Student: The target is a Fis family transcriptional regulator from Spongiibacter.

Its sequence is: MRKTDKHRERQIIDALNTVCERALERSLPGFTWLTHHVDYQRFPNSLTVFCIVEGNAPDSEAWLVEAVCKALRDCNIPLPSNRCHCLSEASYQQRFG

The starting design is a minibinder of 91 residues: MEEKIKIVEEKIEKNAELLKELSPAEFEEAKEILVKELGISEEEAVYLMALYFVKKRGMSFKEVAALAAGPKNENESRRLIYKAFKKIKEQ

The two are predicted to dock like this:
Amino acid sequence: MRKTDKHRERQIIDALNTVCERALERSLPGFTWLTHHVDYQRFPNSLTVFCIVEGNAPDSEAWLVEAVCKALRDCNIPLPSNRCHCLSEASYQQRFG
Amino acid sequence: MEEKIKIVEEKIEKNAELLKELSPAEFEEAKEILVKELGISEEEAVYLMALYFVKKRGMSFKEVAALAAGPKNENESRRLIYKAFKKIKEQ
């Protein structure tokens, strides 16, 4: 991993931890965890975020997409909303497990 | 619960006495000790450690996540710590 890729990874992790902290503060319904996938050879277009949300929680999903995109934008990492996905744990595991 | 927190406190403080501050490596070592000595899952060990850090040191989610930021499992660490904090908040 290149030195700049390690810096970007740390920025992404810190931004996503901020989102998790905000979600905890507001007891965001249905949200259980989140993760990111990235290939630094195709960065930033390869960056995708998956938010694991259980149940029917459209307000939580909307909040998460906006929070994730904003946190990354604040550290100059562009993520369009269509690369931030909300799905169940089961759907995530079926796709990536 | 309080007895388990006392055990966690003793194991964490004993491992931290050689160093002034816990590191990600020391966080992982303490987790492994708890799993082995208490016969509990990794998830349960992380919950007890998070409860200790919240109650004893007043640490936030981000502060605990930083301690658990091992180089190869940071996404999994975030998952476990978030689950732990949800349980703590529900008490």

Where on the target does it sit?

Tutor: On a helix and a neighbouring strand. The target helix carries Ile13, Asn17, Cys20, Glu21 and Leu24, and the strand runs from Thr32 to His37, just after Phe31. The binder faces them mainly with its fifth and sixth helices. All the structures and effects we discuss are a model's predictions, plausible but unverified by experiment.

Student: Call the best design so far the parent. The first trial swaps binder Met59 to Leu and Asn75 to Asp. What happens?

Tutor: The predicted effect is strongly negative. Met59, in a loop, has no lasting target contact, while Asn75, on the sixth helix, hydrogen-bonds to target Thr35. The variant has no reliable docked position. A negative charge may suit that contact poorly, but the two swaps are not tested separately.

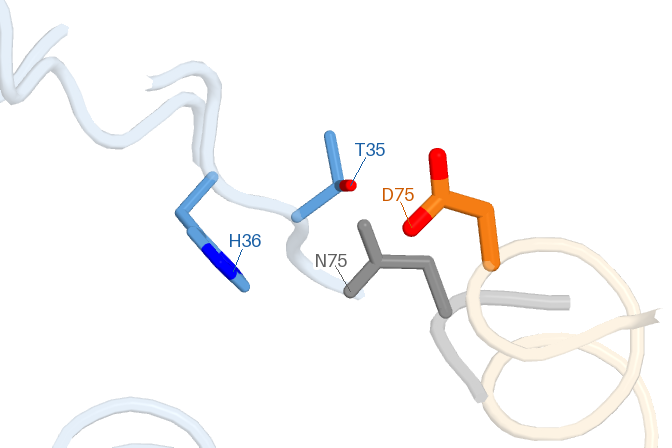
Binder Asn75 to Asp, overlaid on the parent's pose near target Thr35 and His36, with the old side chain gray, the new one orange and target residues blue. These views use one predicted model apiece and draw its polar contacts as dashes; only those that persist from model to model count as bonds in the text.

Student: What about Ala69 to Ile with Tyr82 to Phe?

Tutor: This design is more likely to bind, by the model, and becomes the parent. In the binder's loop, Ala69 only grazes target Arg10, whereas Ile69 makes a backbone hydrogen bond to it. On the sixth helix, Phe82 keeps tyrosine's packing against target Cys20, Leu24, Phe31 and Thr32, a largely nonpolar patch that may prefer a ring without a hydroxyl. Elsewhere, binder Ala65 and Pro71 gain packing, while binder Lys62 loses a salt bridge to target Asp14. Neither swap can take sole credit.

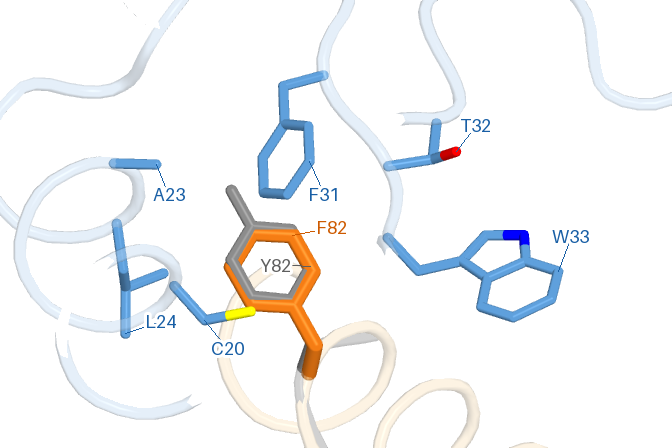
Binder Tyr82 to Phe among target Cys20, Leu24, Phe31 and Thr32.

Student: And Ala65 to Leu with Lys86 to Gly?

Tutor: The model makes binding much less likely. Ala65, on the fifth helix, rests against target Asn17, and Lys86, on the sixth, hydrogen-bonds to the backbone of target Phe31. No convincing complex emerges after the swaps. Leucine might crowd the interface, while glycine removes the bonding side chain and tends to loosen helices.

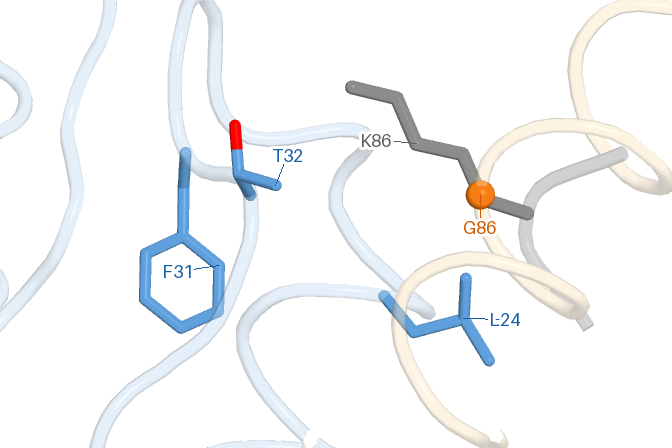
Binder Lys86 to Gly beside target Leu24, Phe31 and Thr32.

Student: Suppose Ala65 to Leu comes with Lys86 to Tyr.

Tutor: Again the predicted effect is large and negative, with the binder's placement uncertain. The same contacts with target Asn17 and Phe31 are at stake, so glycine's flexibility cannot explain both results.

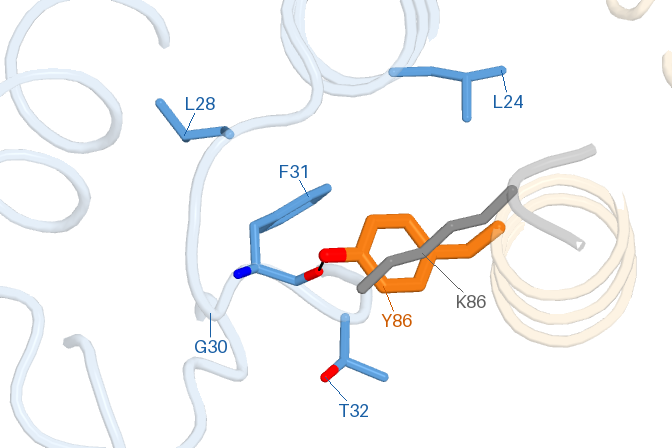
Binder Lys86 to Tyr near target Leu24, Leu28 and Phe31.

Student: What does Lys62 to Asp do alone?

Tutor: It leaves the design far less likely to bind, by the model. Lys62, on the fifth helix, hydrogen-bonds to target Thr18 and meets target Glu21 through packing and a backbone hydrogen bond. The variant cannot be placed reliably. Aspartate is probably too short for the same contacts, and may be repelled by that glutamate.

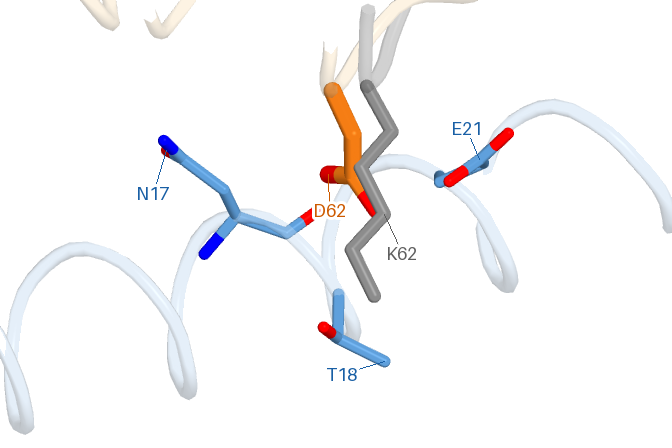
Binder Lys62 to Asp beside target Asn17, Thr18 and Glu21.

Student: How about Arg79 to Ala with Lys89 to His?

Tutor: The pair has a strongly negative predicted effect. Both sit on the sixth helix. Binder Arg79 lies against target Trp33 and forms a salt bridge with target Glu89. Binder Lys89 hydrogen-bonds to target Ser27 and the backbone of target Leu24 and Glu25. The shorter replacements may fall short of these partners, though there is no dependable complex to inspect.

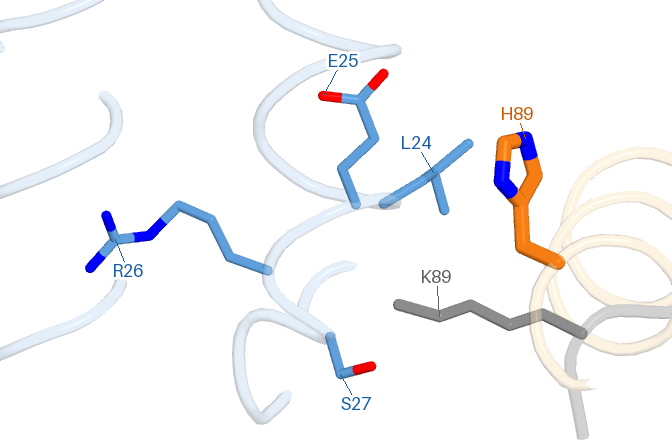
Binder Lys89 to His near target Leu24, Glu25 and Ser27.

Student: And Arg79 to Asp by itself?

Tutor: Binding becomes much less likely in the model, which settles on no clear arrangement. A long positive side chain gives way to a short negative one, presumably sacrificing the packing on target Trp33 and turning attraction to target Glu89 into repulsion.

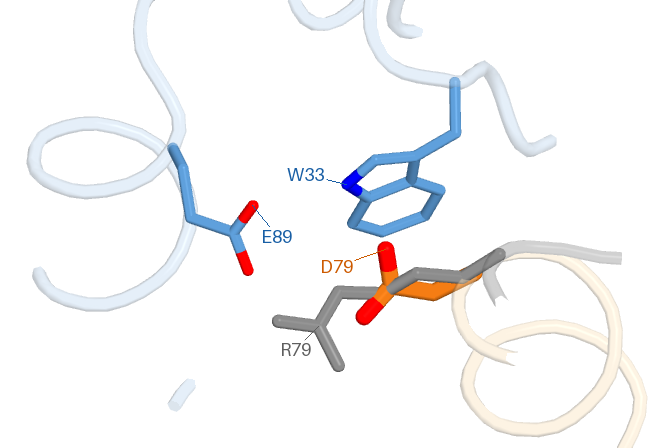
Binder Arg79 to Asp beside target Trp33 and Glu89.

Student: What of Arg79 to Phe with Lys89 to Tyr?

Tutor: The predicted effect is sharply negative, and the docking is unreliable. Phenylalanine could in principle lie against target Trp33, but it cannot form the salt bridge to target Glu89. Tyrosine may also be a poor substitute for lysine's amino group near target Ser27. Either swap could be responsible.

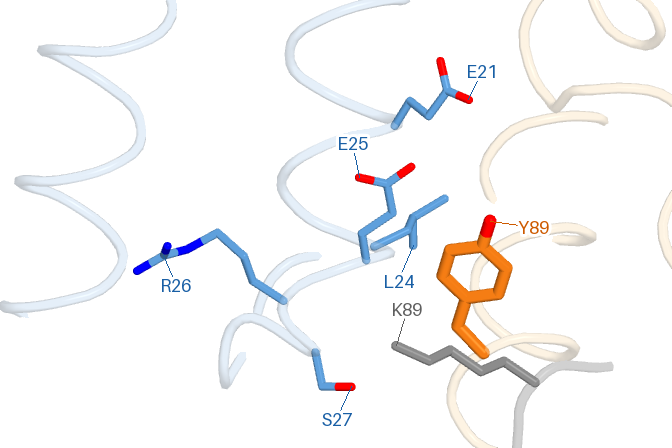
Binder Lys89 to Tyr near target Glu21, Leu24, Glu25 and Ser27.

Student: What happens with Lys86 to Tyr alone?

Tutor: By the model, it is far less likely to bind. The ring packs against target Leu24 and Phe31, but the hydrogen bond to the Phe31 backbone disappears, and binder Pro71 and Arg78 lose contacts with target Ile13. The new packing apparently cannot repay those losses. This variant does still dock, which suggests that Leu65 adds trouble of its own in the earlier pairing.

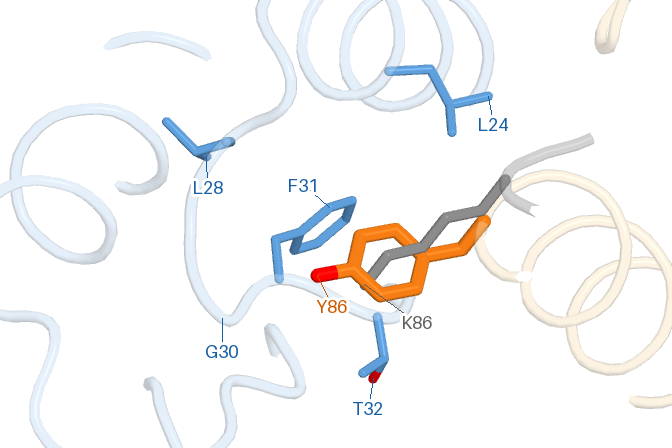
Binder Lys86 to Tyr with target Leu24, Gly30, Phe31 and Thr32.

Student: How does Arg78 to Tyr fare?

Tutor: Its predicted effect is heavily negative. From the sixth helix, Arg78 hydrogen-bonds to target Asn17 and the backbone of target Ile13, and packs against target Cys20 and Leu34. It thus spans the target's helix and strand. A rigid ring probably cannot follow that path, and no trustworthy complex results.

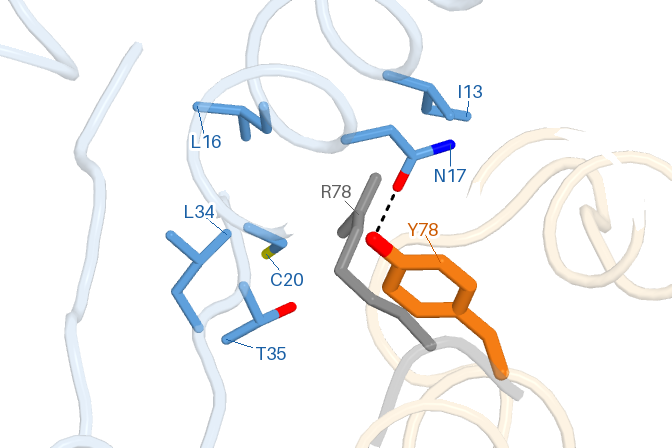
Binder Arg78 to Tyr among target Ile13, Asn17, Cys20 and Leu34.

Student: And Lys62 to Tyr?

Tutor: The model rates it much less likely to bind and cannot place it with confidence. Tyrosine adds no negative charge, so repulsion alone cannot explain both swaps here. A flexible, positive side chain seems to suit the surface around target Thr18 and Glu21.

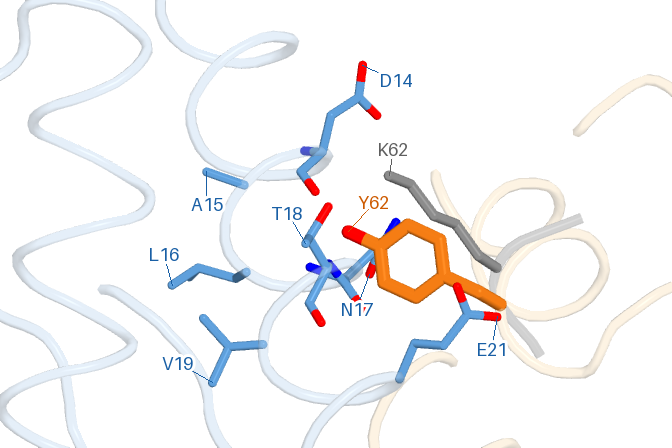
Binder Lys62 to Tyr, overlaid on the parent's pose near target Asn17, Thr18 and Glu21.

Student: What about Arg78 to Glu?

Tutor: A large negative effect is predicted, with no settled docking. Glutamate is shorter and cannot donate arginine's hydrogen bond to the backbone of target Ile13. Taken with tyrosine, this suggests that the position needs both arginine's reach and its hydrogen-bond donors.

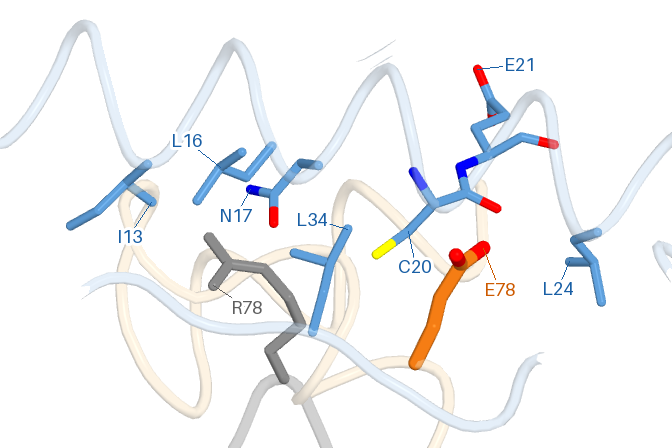
Binder Arg78 to Glu, overlaid on the parent's pose near target Ile13, Asn17, Cys20 and Leu34.

Student: And Ala66 to Gln with Arg79 to Leu?

Tutor: Together they make predicted binding far less likely. Ala66, on the fifth helix, only brushes target Arg10 and Asn17, and glutamine might not fit there. Leucine offers a nonpolar surface for target Trp33 but no charge for target Glu89. With paired swaps and no reliable complex, both explanations are tentative.

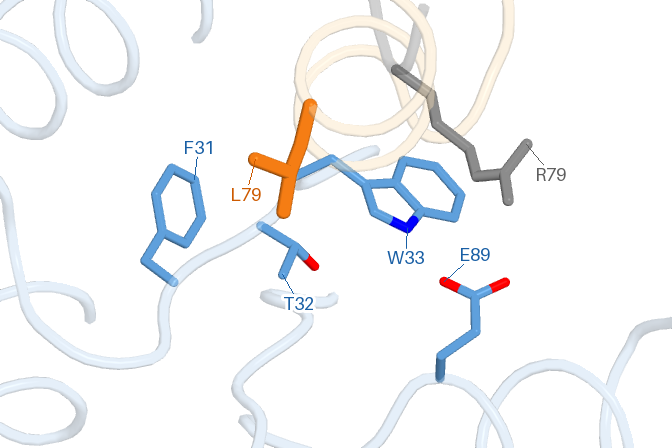
Binder Arg79 to Leu, overlaid on the parent's pose near target Trp33 and Glu89.

Student: What comes of binder Glu26 to Ala with Arg79 to Lys?

Tutor: The predicted effect is positive, and both swaps pass into the new parent. Position 26, on the binder's third helix, makes no persistent target contact before or after. Lys79 keeps the packing on target Trp33 and the salt bridge to target Glu89, as befits another long, positive side chain. The contacts do not explain the gain.

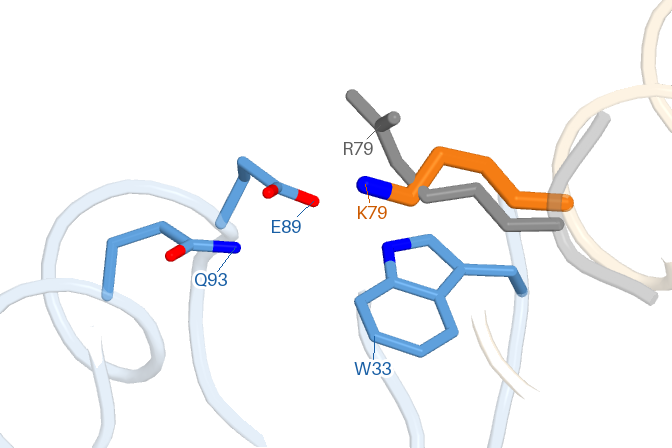
Binder Arg79 to Lys beside target Trp33, Glu89 and Gln93.

Student: How about Pro71 to Arg with Phe82 to Asn?

Tutor: That design is much less likely to bind, by the model, and its position is unresolved. In the parent, loop residue Pro71 rests on target Glu9 and Ile13, and Phe82 covers the patch around target Leu24 and Phe31. Small, polar asparagine probably covers it poorly, and losing proline may loosen the loop.

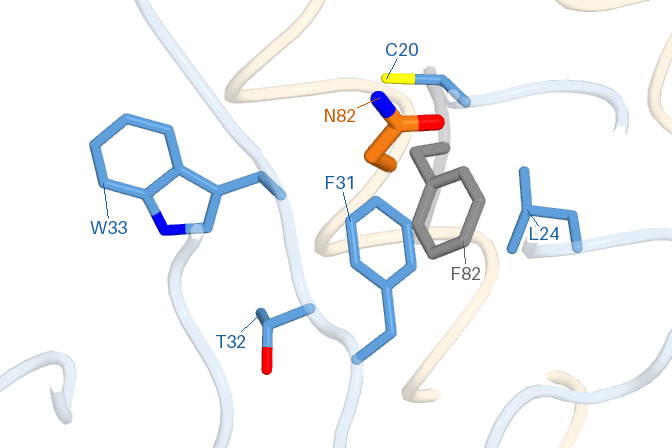
Binder Phe82 to Asn among target Cys20, Leu24, Phe31 and Thr32.

Student: What does Asn75 to Arg do?

Tutor: It makes binding more likely in the model, and this variant becomes the parent. Asn75 touches target Trp33 and hydrogen-bonds to target Thr35. Arginine keeps both contacts, adds packing on target Thr35 and His37, and hydrogen-bonds to the backbone of target His36. Its length seems to let it follow more of the strand. Next door, binder Glu74 shifts its hydrogen bond from target His36 to Thr35 and no longer sits close to the like charge of target Glu9.

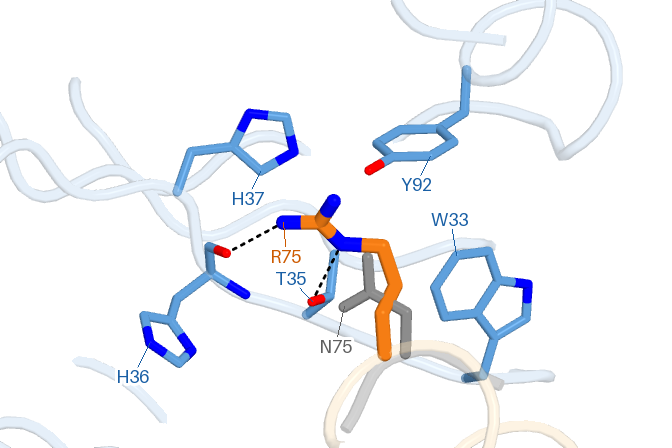
Binder Asn75 to Arg along target Trp33, Thr35, His36 and His37.

Student: What if we now swap Lys79 to Arg, the starting residue?

Tutor: The predicted effect is strongly negative. Arginine still lies against target Trp33, but the salt bridge to target Glu89 is gone, and new packing of binder Lys89 on target Leu24 does not compensate. Arg79 makes that bridge in an earlier parent, so perhaps Arg75, a helical turn away, now restricts it. In this setting the model clearly prefers lysine.

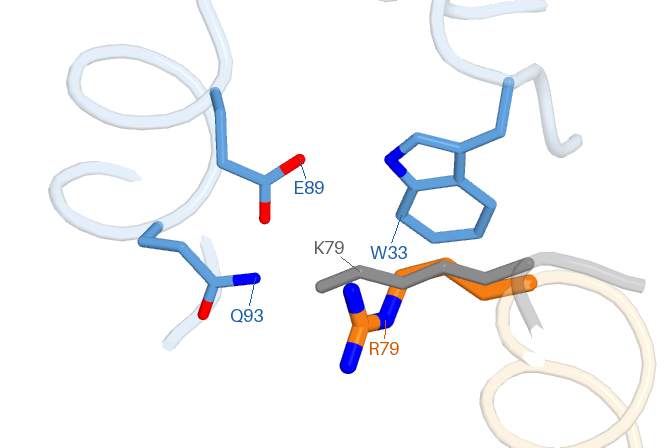
Binder Lys79 to Arg beside target Trp33, Glu89 and Gln93.

Student: And Glu74 to Arg?

Tutor: The model finds it far less likely to bind. Glu74, on the sixth helix, packs against target Ile13 and His36 and hydrogen-bonds to target Thr35. Arginine gains a salt bridge to target Glu9 and a hydrogen bond to the His36 backbone, but gives up Ile13 and Thr35. Binder Arg75 loses its own bond to that backbone, and binder Pro71 and Arg78 lose contacts with target Ile13. The attractive charge pair seems to come at the neighbours' expense.

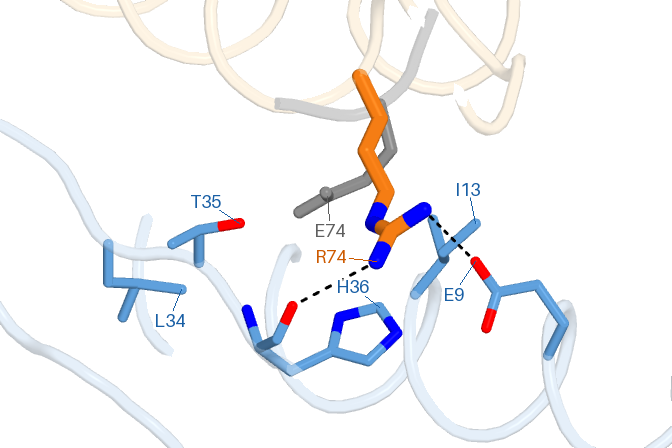
Binder Glu74 to Arg near target Glu9, Ile13, Thr35 and His36.

Student: What about Pro71 to Lys with Lys79 to Tyr?

Tutor: Here the predicted effect is very negative, and no credible complex appears. The swaps remove the proline resting on target Glu9 and Ile13 and the charge that pairs with target Glu89. Either loss might matter, and this trial cannot separate them.

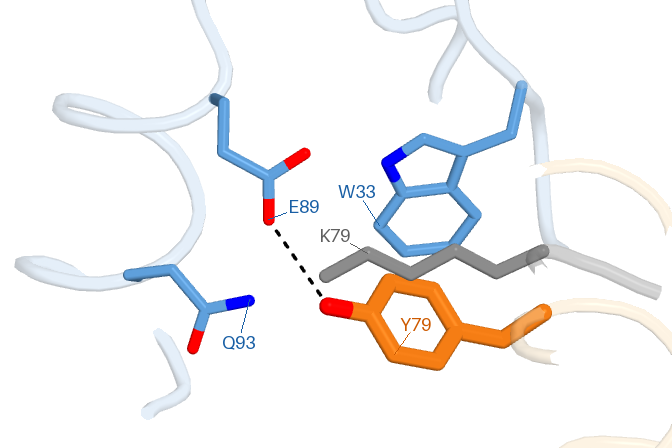
Binder Lys79 to Tyr beside target Trp33, Glu89 and Gln93.

Student: Which design is best overall?

Tutor: The one carrying Glu26 to Ala, Ala69 to Ile, Asn75 to Arg, Arg79 to Lys and Tyr82 to Phe. By the model, it is far more likely to bind than the starting design, and its interface is confidently predicted.

Its sequence is: MEEKIKIVEEKIEKNAELLKELSPAAFEEAKEILVKELGISEEEAVYLMALYFVKKRGMSFKEVAALAIGPKNERESRKLIFKAFKKIKEQ

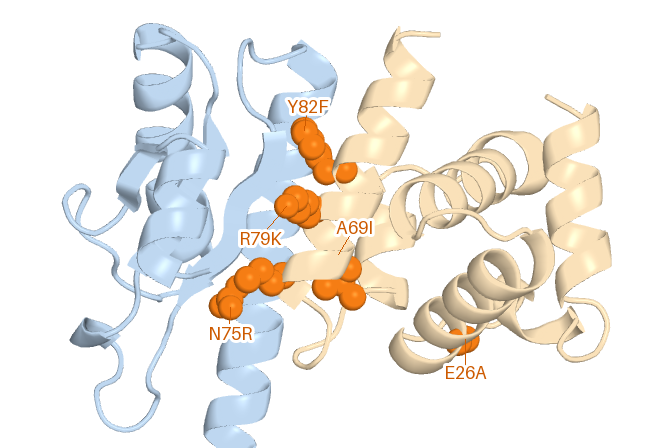
The whole final complex, with the target pale blue, the binder pale orange and side chains that differ from the start as orange spheres.

Student: So what does this target want from a binder?

Tutor: The predictions favor an aromatic patch bordered by long, positive side chains. Binder Phe61, Phe82 and Phe85 gather around target Leu24, although no trial changes Phe61 or Phe85. Arginine is favored at binder position 78, spanning the target's helix and strand, and at 75, following the strand. Lysine is favored at 62, by target Thr18 and Glu21; at 86, reaching the backbone of target Phe31; and, alongside Arg75, at 79, against target Trp33 and Glu89. Binder position 74 does better as glutamate, bonded to target Thr35, than as arginine. Binder Ala65, Ile69, Pro71 and Lys89 also make contacts, but their support comes only from paired swaps.

The predictions disfavor acidic residues or tyrosine at binder positions 62 and 78, loss of the positive charge at 79, and tyrosine at 86. Less certainly, they argue against bulk at 65 and a small polar residue at 82. They also caution against gaining a salt bridge or extra packing at the cost of existing hydrogen bonds to the target's backbone.